A lone tyrosine, set in a loop rich in arginine and lysine, marks one end of this site on a MarR family transcriptional regulator from Bacillota. Neighboring helices and strands supply the rest.

Target sequence: MMELIERFEIFTNSLTKAYKCIQKIKLAEAERMGMKANHMMCMYYLGKNPEGLTATELCKLCIEDKAAVSRTIVDLTEKGFVRPAERDSGRKYRTKIMLTPEGIEINKQMNEAIAMGVSKASSSLNEEDRENFYRVFLHITDNLERICDLYKQEK

Starting minibinder, 75 residues: QGPAEALEDILNTSPNSKANVTAVRIARDMAIFEPGDRARVIAIAERYLAKLEKTDDEQAKRIVREIIAELKALQ

This is the structural model for those sequences.
């Protein structure tokens, strides 16, 4: 029991530290490109949705209020990274916001910088160890999701 | 701070016409389903249109006029 508790603490503390470090790296790279954390989150979702998203959809995805999203969209428009769709798909109340070509490029540069930064953490690992880590980590993550689902089913 | 207050602040501080027109579009979209905000958004958009009338930005004028007309039709 003590050995299991100690392994649990190592696992959870290491996950927490890794997550926090990765978030700091992402934020540092975003700041180098003149973006704040909420800009980064908005740009992320717009990058995944090339046909655009409405401000209401961005509020839900970014977990931000309407005023904050409006200010973010204005800031990104001023930087030249986003624009309204050239024609609102025939609906006046469904303005979609989409990345400009410059916005797509900045997202690409940010993703590459983050990947380069994070990759330094594993640079001394060979390919086999890296692949085994992902295999084992994803296996554990999948099982944790199943365990969470079992707790929900008890009620 | 609600979407009408955010719009007013943006239009009073930002010099960028494209960003400002986008802010008006977003405020319109939110006000369509929130009647309590429509009158305020209309008033703010009308003040902005008055500023635009002193410029040569015919596309911005047309867009803002259409938005105001749309919101008034819902009143």
């Amino acid at each position: 029991m003590m050995e299991l508790i100690e392994r649990f603490e190592i696992f959870t503390n290491s996950l927490t530290k890794a997550y926090k470090c990765i978030q700091k790296i992402k934020l540092a790279e975003a700041e180098r490109m003149g973006m704040k954390a909420n800009h980064m989150m908005c740009m992320y979702y717009l990058g995944k949705n090339p046909e655009g998203l409405t401000a209401t959809e961005l509020c839900k995805l970014c977990i931000e209020d309407k005023a904050a999203v409006s200010r973010t969209i204005v800031d990104l428009t001023e930087k030249g990274f986003v624009r309204p769709a050239e024609r609102d798909s025939g609906r006046k109340y469904r303005t979609k916001i989409m990345l400009t070509p410059e916005g797509i490029e900045i997202n690409k540069q940010m993703n590459e910088a983050i990947a380069m930064g994070v990759s330094k953490a594993s640079s001394s690992l060979n390919e086999e160890d890296r692949e085994n880590f992902y295999r084992v980590f994803l296996h554990i993550t999948d099982n944790l999701e199943r365990i969470c689902d079992l707790y929900k089913q008890e009620k | 701070q609600g979407p009408a207050e955010a719009l007013e602040d943006i239009l009073n501080t930002s010099p960028n016409s494209k960003a400002n027109v986008t802010a008006v579009r977003i405020a319109r979209d939110m006000a369509i389903f929130e009647p309590g905000d429509r009158a305020r958004v209309i008033a703010i958009a009308e003040r902005y249109l008055a500023k635009l009338e002193k410029t040569d930005d015919e596309q911005a004028k047309r867009i803002v006029r259409e938005i105001i007309a749309e919101l008034k039709a819902l009143q």

The structures and the effect of every mutation are computed, not measured. Each round alters the working design, meaning the best binder so far. Mutations are always in the binder, and target residues are identified as such.

## Round 1

Q: What do A19I and R25V, both in helix 2, do to the starting design?

A: They are predicted to be severely damaging, leaving no reliable binding pose. A19 rests against target V74, T77 and E78, while R25 lies on target P84 and T95 and forms a salt bridge with D88. Isoleucine may crowd the alanine's space, but the two effects cannot be separated.

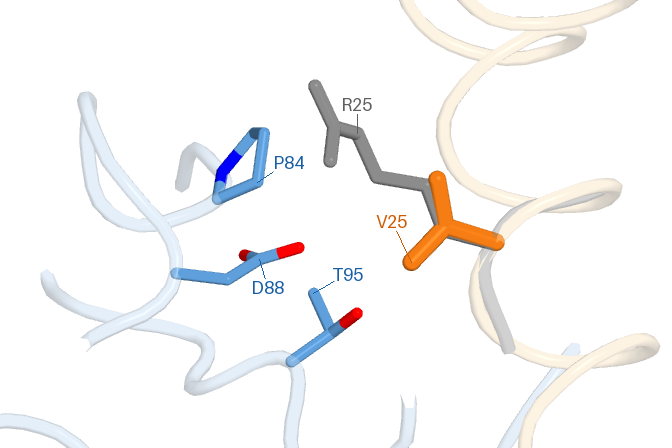
R25V laid onto the earlier pose, with the old side chain gray, the new one orange, and target P84, D88 and T95 blue. Only one of the repeated predictions is pictured each time, with dashes for its possible hydrogen bonds; the discussion ignores those that don't recur across predictions.

## Round 2

Q: How does the binder respond to D9P in helix 1 with K18I in helix 2?

A: The pair is predicted to be tolerated, without gain, and is not kept. Proline removes the salt bridge to target R71, and binder P3 leaves target K66, suggesting that neither contact is essential. Position 18 only grazes target T77 either way.

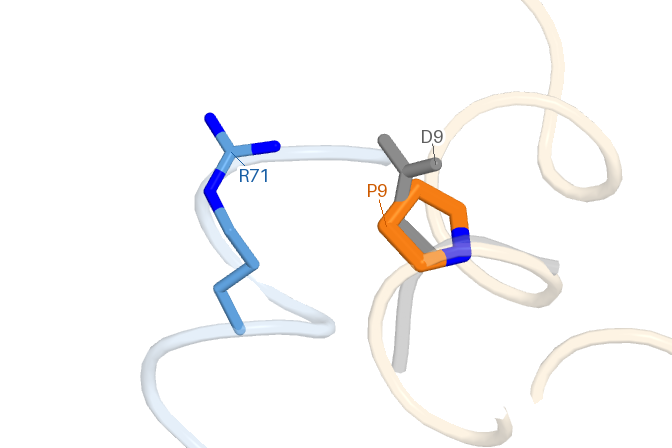
D9P beside target R71.

## Round 3

Q: What follows from T22F and D29I in helix 2?

A: A far weaker binder is expected, with no dependable placement. D29 hydrogen-bonds to both the backbone and side chain of target T95, which an isoleucine side chain cannot do. T22 brushes target I73, T77, P84 and I97, where phenylalanine may be too large. Either mutation could be responsible.

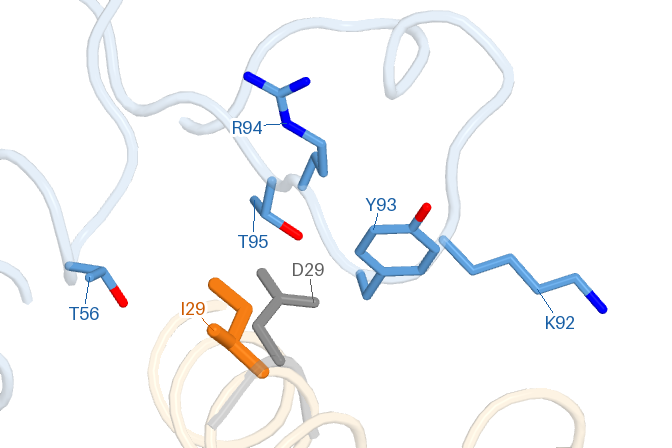
D29I laid onto the earlier pose, near target T56, K92, Y93, R94 and T95.

## Round 4

Q: What about R25P in helix 2 and E34N in the following loop?

A: Together they are predicted to destabilize the complex greatly, and no clear pose emerges. They remove the charges that pair with target D88 and K66, respectively. Proline may also disrupt helix 2, since it lacks the backbone hydrogen needed for helical bonding.

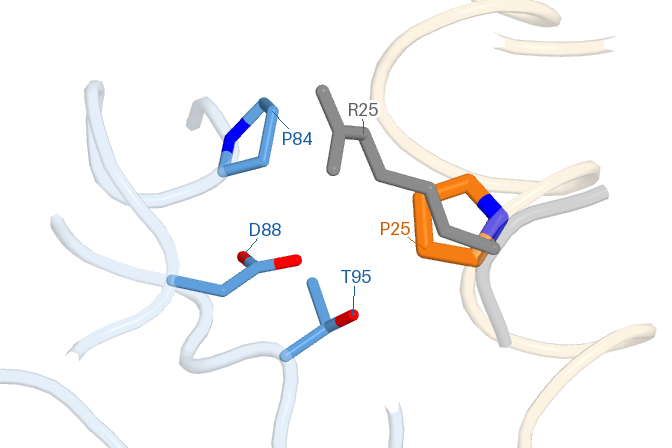
R25P laid onto the earlier pose, near target P84, D88 and T95.

## Round 5

Q: What does R25Q do alone?

A: It is predicted to be advantageous and enters the working design. Glutamine stays against target T95 but gives up P84 and the D88 salt bridge, so that bridge appears dispensable. Binder R28 shifts a hydrogen bond from target T95 to the Y93 backbone. The shorter side chain may let helix 2 settle better against the loop.

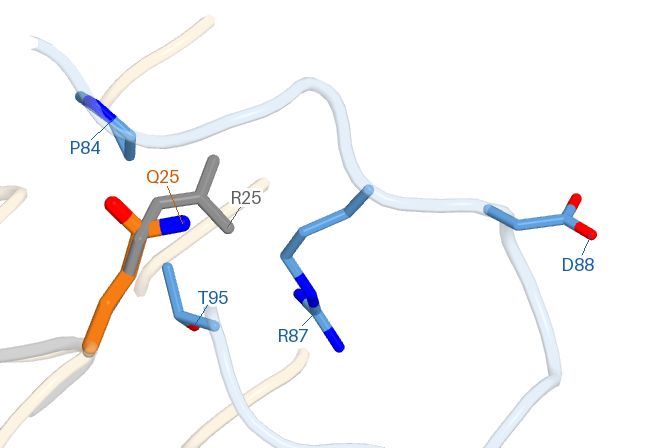
R25Q with target P84, R87, D88 and T95.

## Round 6

Q: How does S14Q, in the loop after helix 1, fare?

A: The variant is expected to be a stronger binder and is carried forward. Serine hydrogen-bonds to target E78, whereas glutamine lies against both V74 and E78. Its longer reach plausibly covers more of the target helix, although binder A19 loses contact with target V74.

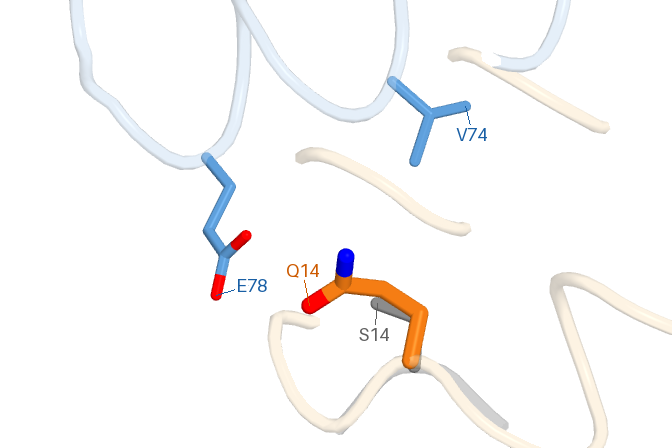
S14Q with target V74 and E78.

## Round 7

Q: What is the effect of D29N in helix 2?

A: It is predicted to be highly damaging, and the binder can no longer be placed reliably. Aspartate contacts target R94 and hydrogen-bonds to T95. Asparagine is similar in size but neutral, with a donor replacing one acceptor oxygen, so this basic loop probably needs the carboxylate itself.

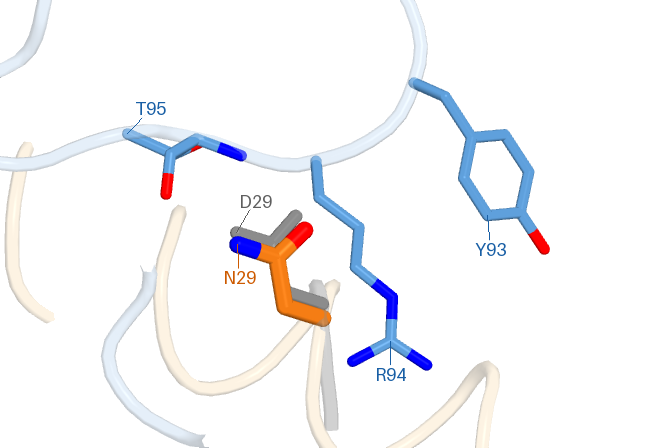
D29N laid onto the earlier pose, near target Y93, R94 and T95.

## Round 8

Q: What happens with I26H, also in helix 2?

A: Strong destabilization is predicted, with no trustworthy pose. Isoleucine nestles against target A55 and I73. A flat, polar histidine ring is probably a poor match for that nonpolar patch.

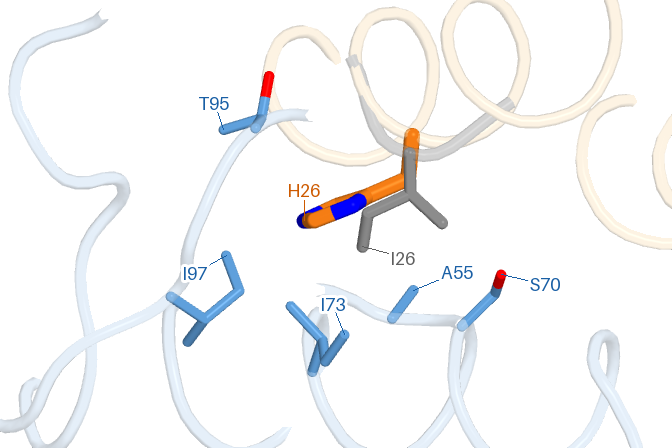
I26H among target A55, S70, I73, T95 and I97.

## Round 9

Q: What comes of A6I in helix 1 with F33L in helix 2?

A: The pair is predicted to stabilize the complex, and both are kept. I6 extends alanine's contact with target A67 to K66, while L33 gives up phenylalanine's contact with target R94 and only skims T56. Elsewhere, binder Q14 gains a hydrogen bond to target E78, and binder I63 meets target R87. Added nonpolar packing at position 6 is a plausible contributor, but this round isolates neither mutation.

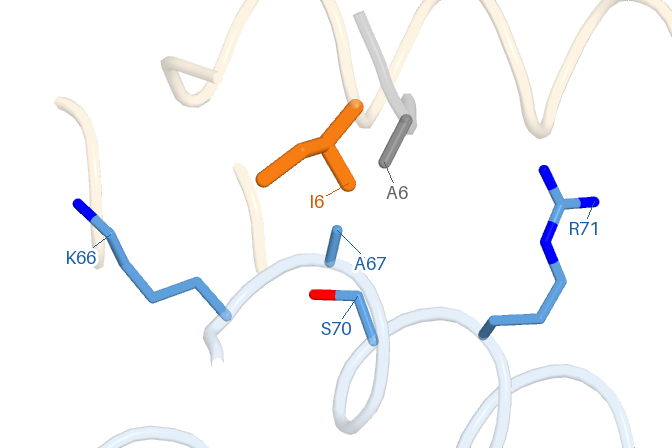
A6I with target K66, A67, S70 and R71.

## Round 10

Q: How does L33E compare with the working design?

A: Predicted binding is essentially unchanged, so leucine stays. Glutamate trades a glancing contact with target T56 for a salt bridge to R94, but binder D29 loses its packing against target T95. The gain and loss may offset each other.

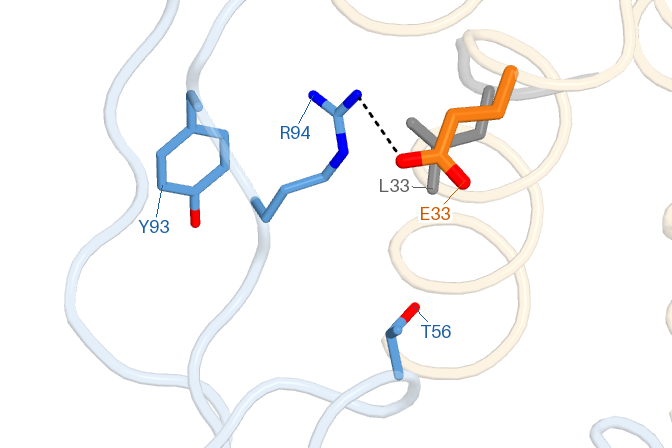
L33E with target T56, Y93 and R94.

## Round 11

Q: What do Q25R and M30D do together in helix 2?

A: They are predicted to be tolerated but bring no advantage, and neither is kept. Position 25 touches target P84 and T95 either way. D30 replaces methionine's packing against target K66 with a salt bridge, while binder E34 loses its own bridge to that lysine. Reversing round 5 could also mask a benefit from D30.

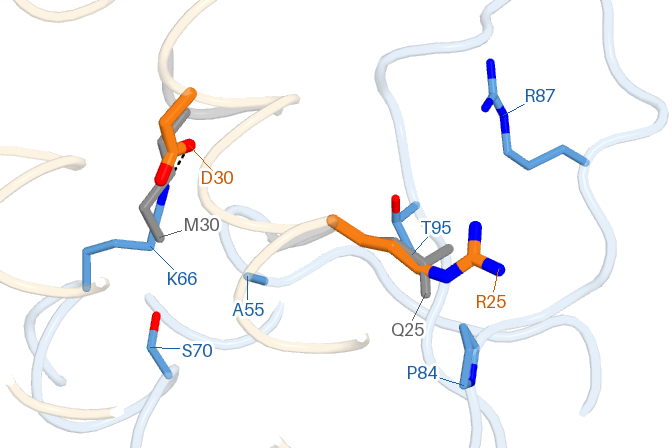
Q25R and M30D with target A55, K66, S70, P84, R87 and T95.

## Round 12

Q: What results from S17I in helix 2 and I67V in helix 4?

A: The variant is expected to bind about as well, and the working design stands. Position 17 makes no lasting target contact before or after, and valine loses only a marginal touch on target R87. Both positions seem peripheral.

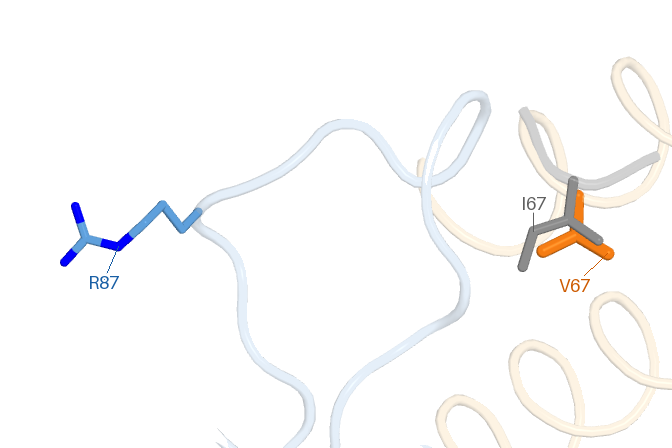
I67V near target R87.

## Round 13

Q: What happens when M30D and L33E are combined?

A: A stronger binder is predicted, and it becomes the working design. D30 keeps methionine's contact with target K66 and adds a salt bridge, as binder E34 loses its own. E33 pairs with target R94, so both acids face positive charges. Binder Q14 lets go of the target, while binder T13, P15 and N16 gain contacts with target R71, V74 and E78, respectively. L33E alone is neutral, so D30 probably contributes, either by itself or together with E33.

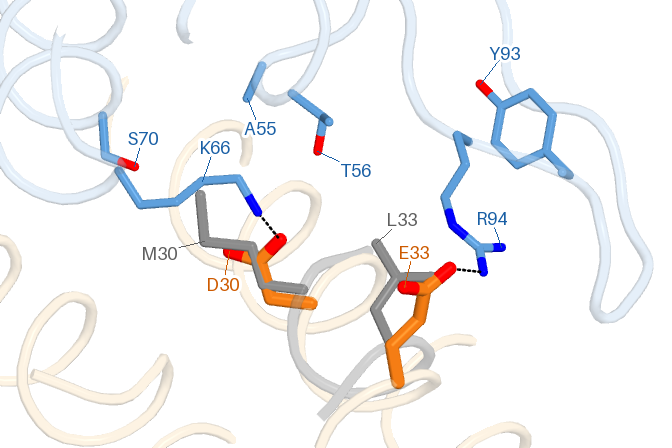
M30D and L33E with target A55, T56, K66, S70, Y93 and R94.

## Round 14

Q: What does D29I do alone in this background?

A: It is predicted to destabilize the complex severely, leaving the pose uncertain. Isoleucine cannot reproduce aspartate's hydrogen bonds to target T95, and the acids at binder positions 30 and 33 apparently cannot compensate. As with D29N, this points to a precisely placed carboxylate.

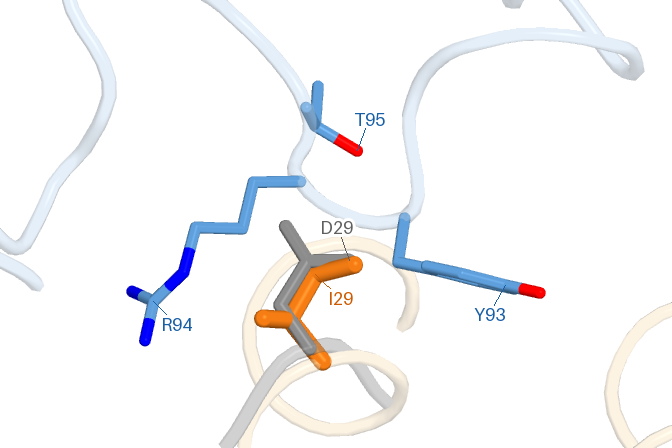
D29I with target Y93, R94 and T95.

## Round 15

Q: How does I6Q in helix 1 turn out?

A: A weaker binder is expected. Glutamine retains target A67 but loses K66. Along the helix, binder I10 leaves target S70 and binder T13 leaves target R71. A branched nonpolar side chain at position 6 seems to help seat helix 1, consistent with round 9.

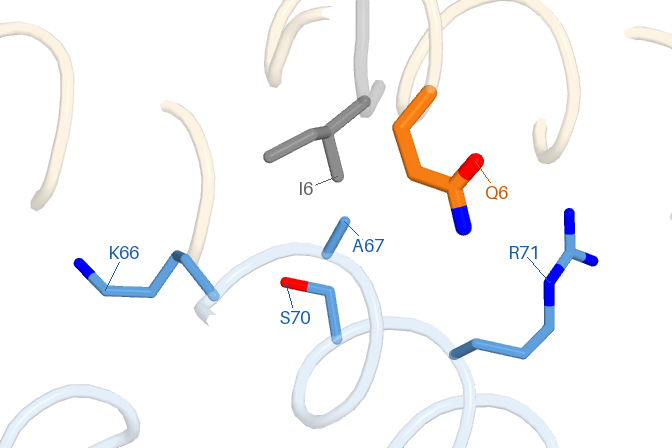
I6Q with target K66, A67, S70 and R71.

## Round 16

Q: What is the consequence of I26P?

A: The predicted damage is large, and no convincing pose remains. Proline removes the side chain that rests on target I73 and may also kink helix 2 one turn before binder D29.

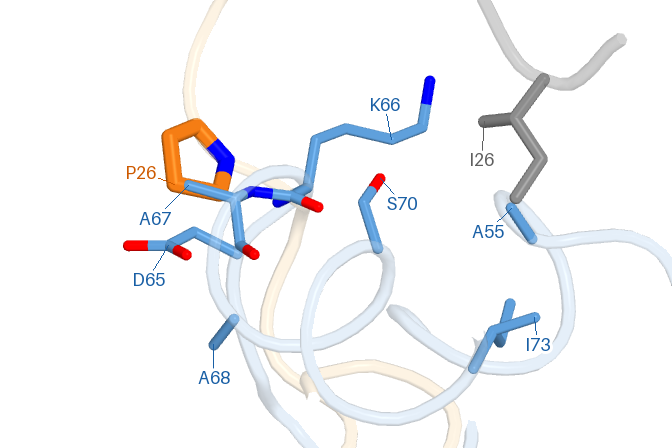
I26P laid onto the earlier pose, near target A55, D65, K66, A67, A68, S70 and I73.

## Round 17

Q: How do I10Y in helix 1 and Q25I in helix 2 fare?

A: This variant is expected to be a much weaker binder. Y10 keeps target V74 but loses S70, and I25 keeps target P84 and T95 but loses R87. Binder I6 shifts its contacts, and binder T13 loses its hydrogen bond to target R71. The bulky ring may displace helix 1, though Q25I could share the blame.

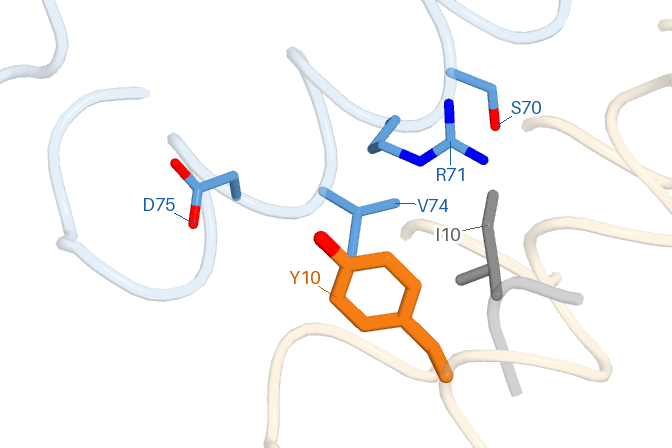
I10Y with target S70, R71, V74 and D75.

## Round 18

Q: What does I26T do?

A: It is predicted to be damaging, though less so than histidine or proline here. Threonine loses target I73 and only brushes A55, while binder T13, P15 and N16 shed contacts gained in round 13. It shares isoleucine's branching but is probably too small and polar for the patch.

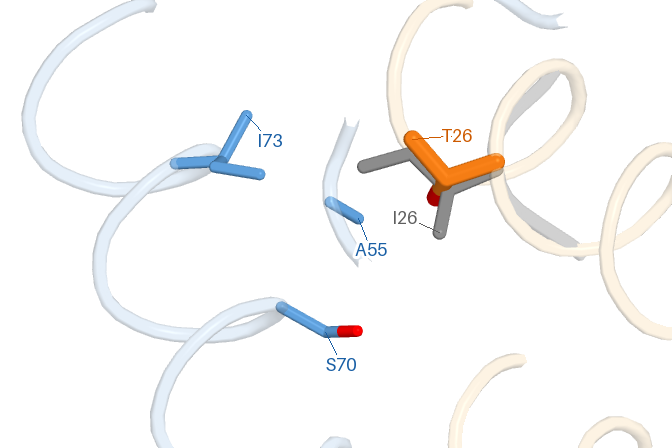
I26T with target A55, S70 and I73.

## What the target wants

The best design overall comes from round 13 and carries A6I, S14Q, R25Q, M30D and F33E relative to the start. It is predicted to be a far stronger binder, with a confidently modelled interface.

Final sequence: QGPAEILEDILNTQPNSKANVTAVQIARDDAIEEPGDRARVIAIAERYLAKLEKTDDEQAKRIVREIIAELKALQ

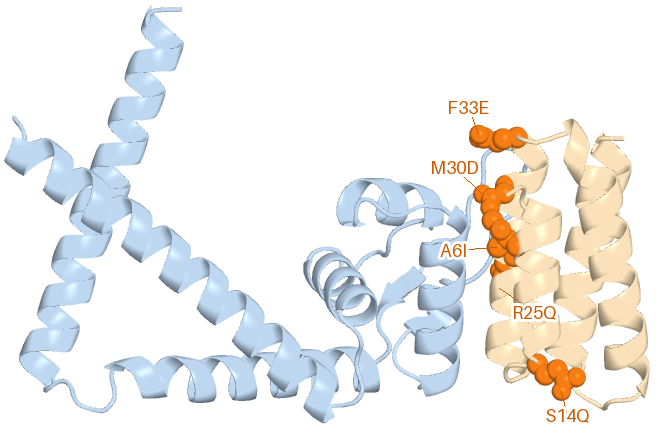
The final complex, with the target pale blue, the binder pale orange and side chains that differ from the start as orange spheres.

The predictions favor a helix 2 anchored by aspartate at 29, hydrogen-bonded to target T95, and isoleucine at 26, against target I73. They also favor acids at 30 and 33 together, facing target K66 and R94, and glutamine at 25. Glutamine at 14 is favored when introduced, although its contacts do not persist.

In helix 1, the preferred design sets isoleucine at 6 against target K66 and A67, and isoleucine at 10 against target S70 and V74. In helix 4, binder E66 and E70 pair with target R87, though no round tests them.

The predictions argue against replacing binder D29 even with asparagine, against polar residues or proline at 26, and against glutamine at 6. Extra bulk at 10, 19 or 22, and valine, isoleucine or proline at 25, also look unfavorable, but that evidence comes only from paired mutations. An added salt bridge does not by itself ensure a predicted gain, so each is best judged alongside the contacts that change around it.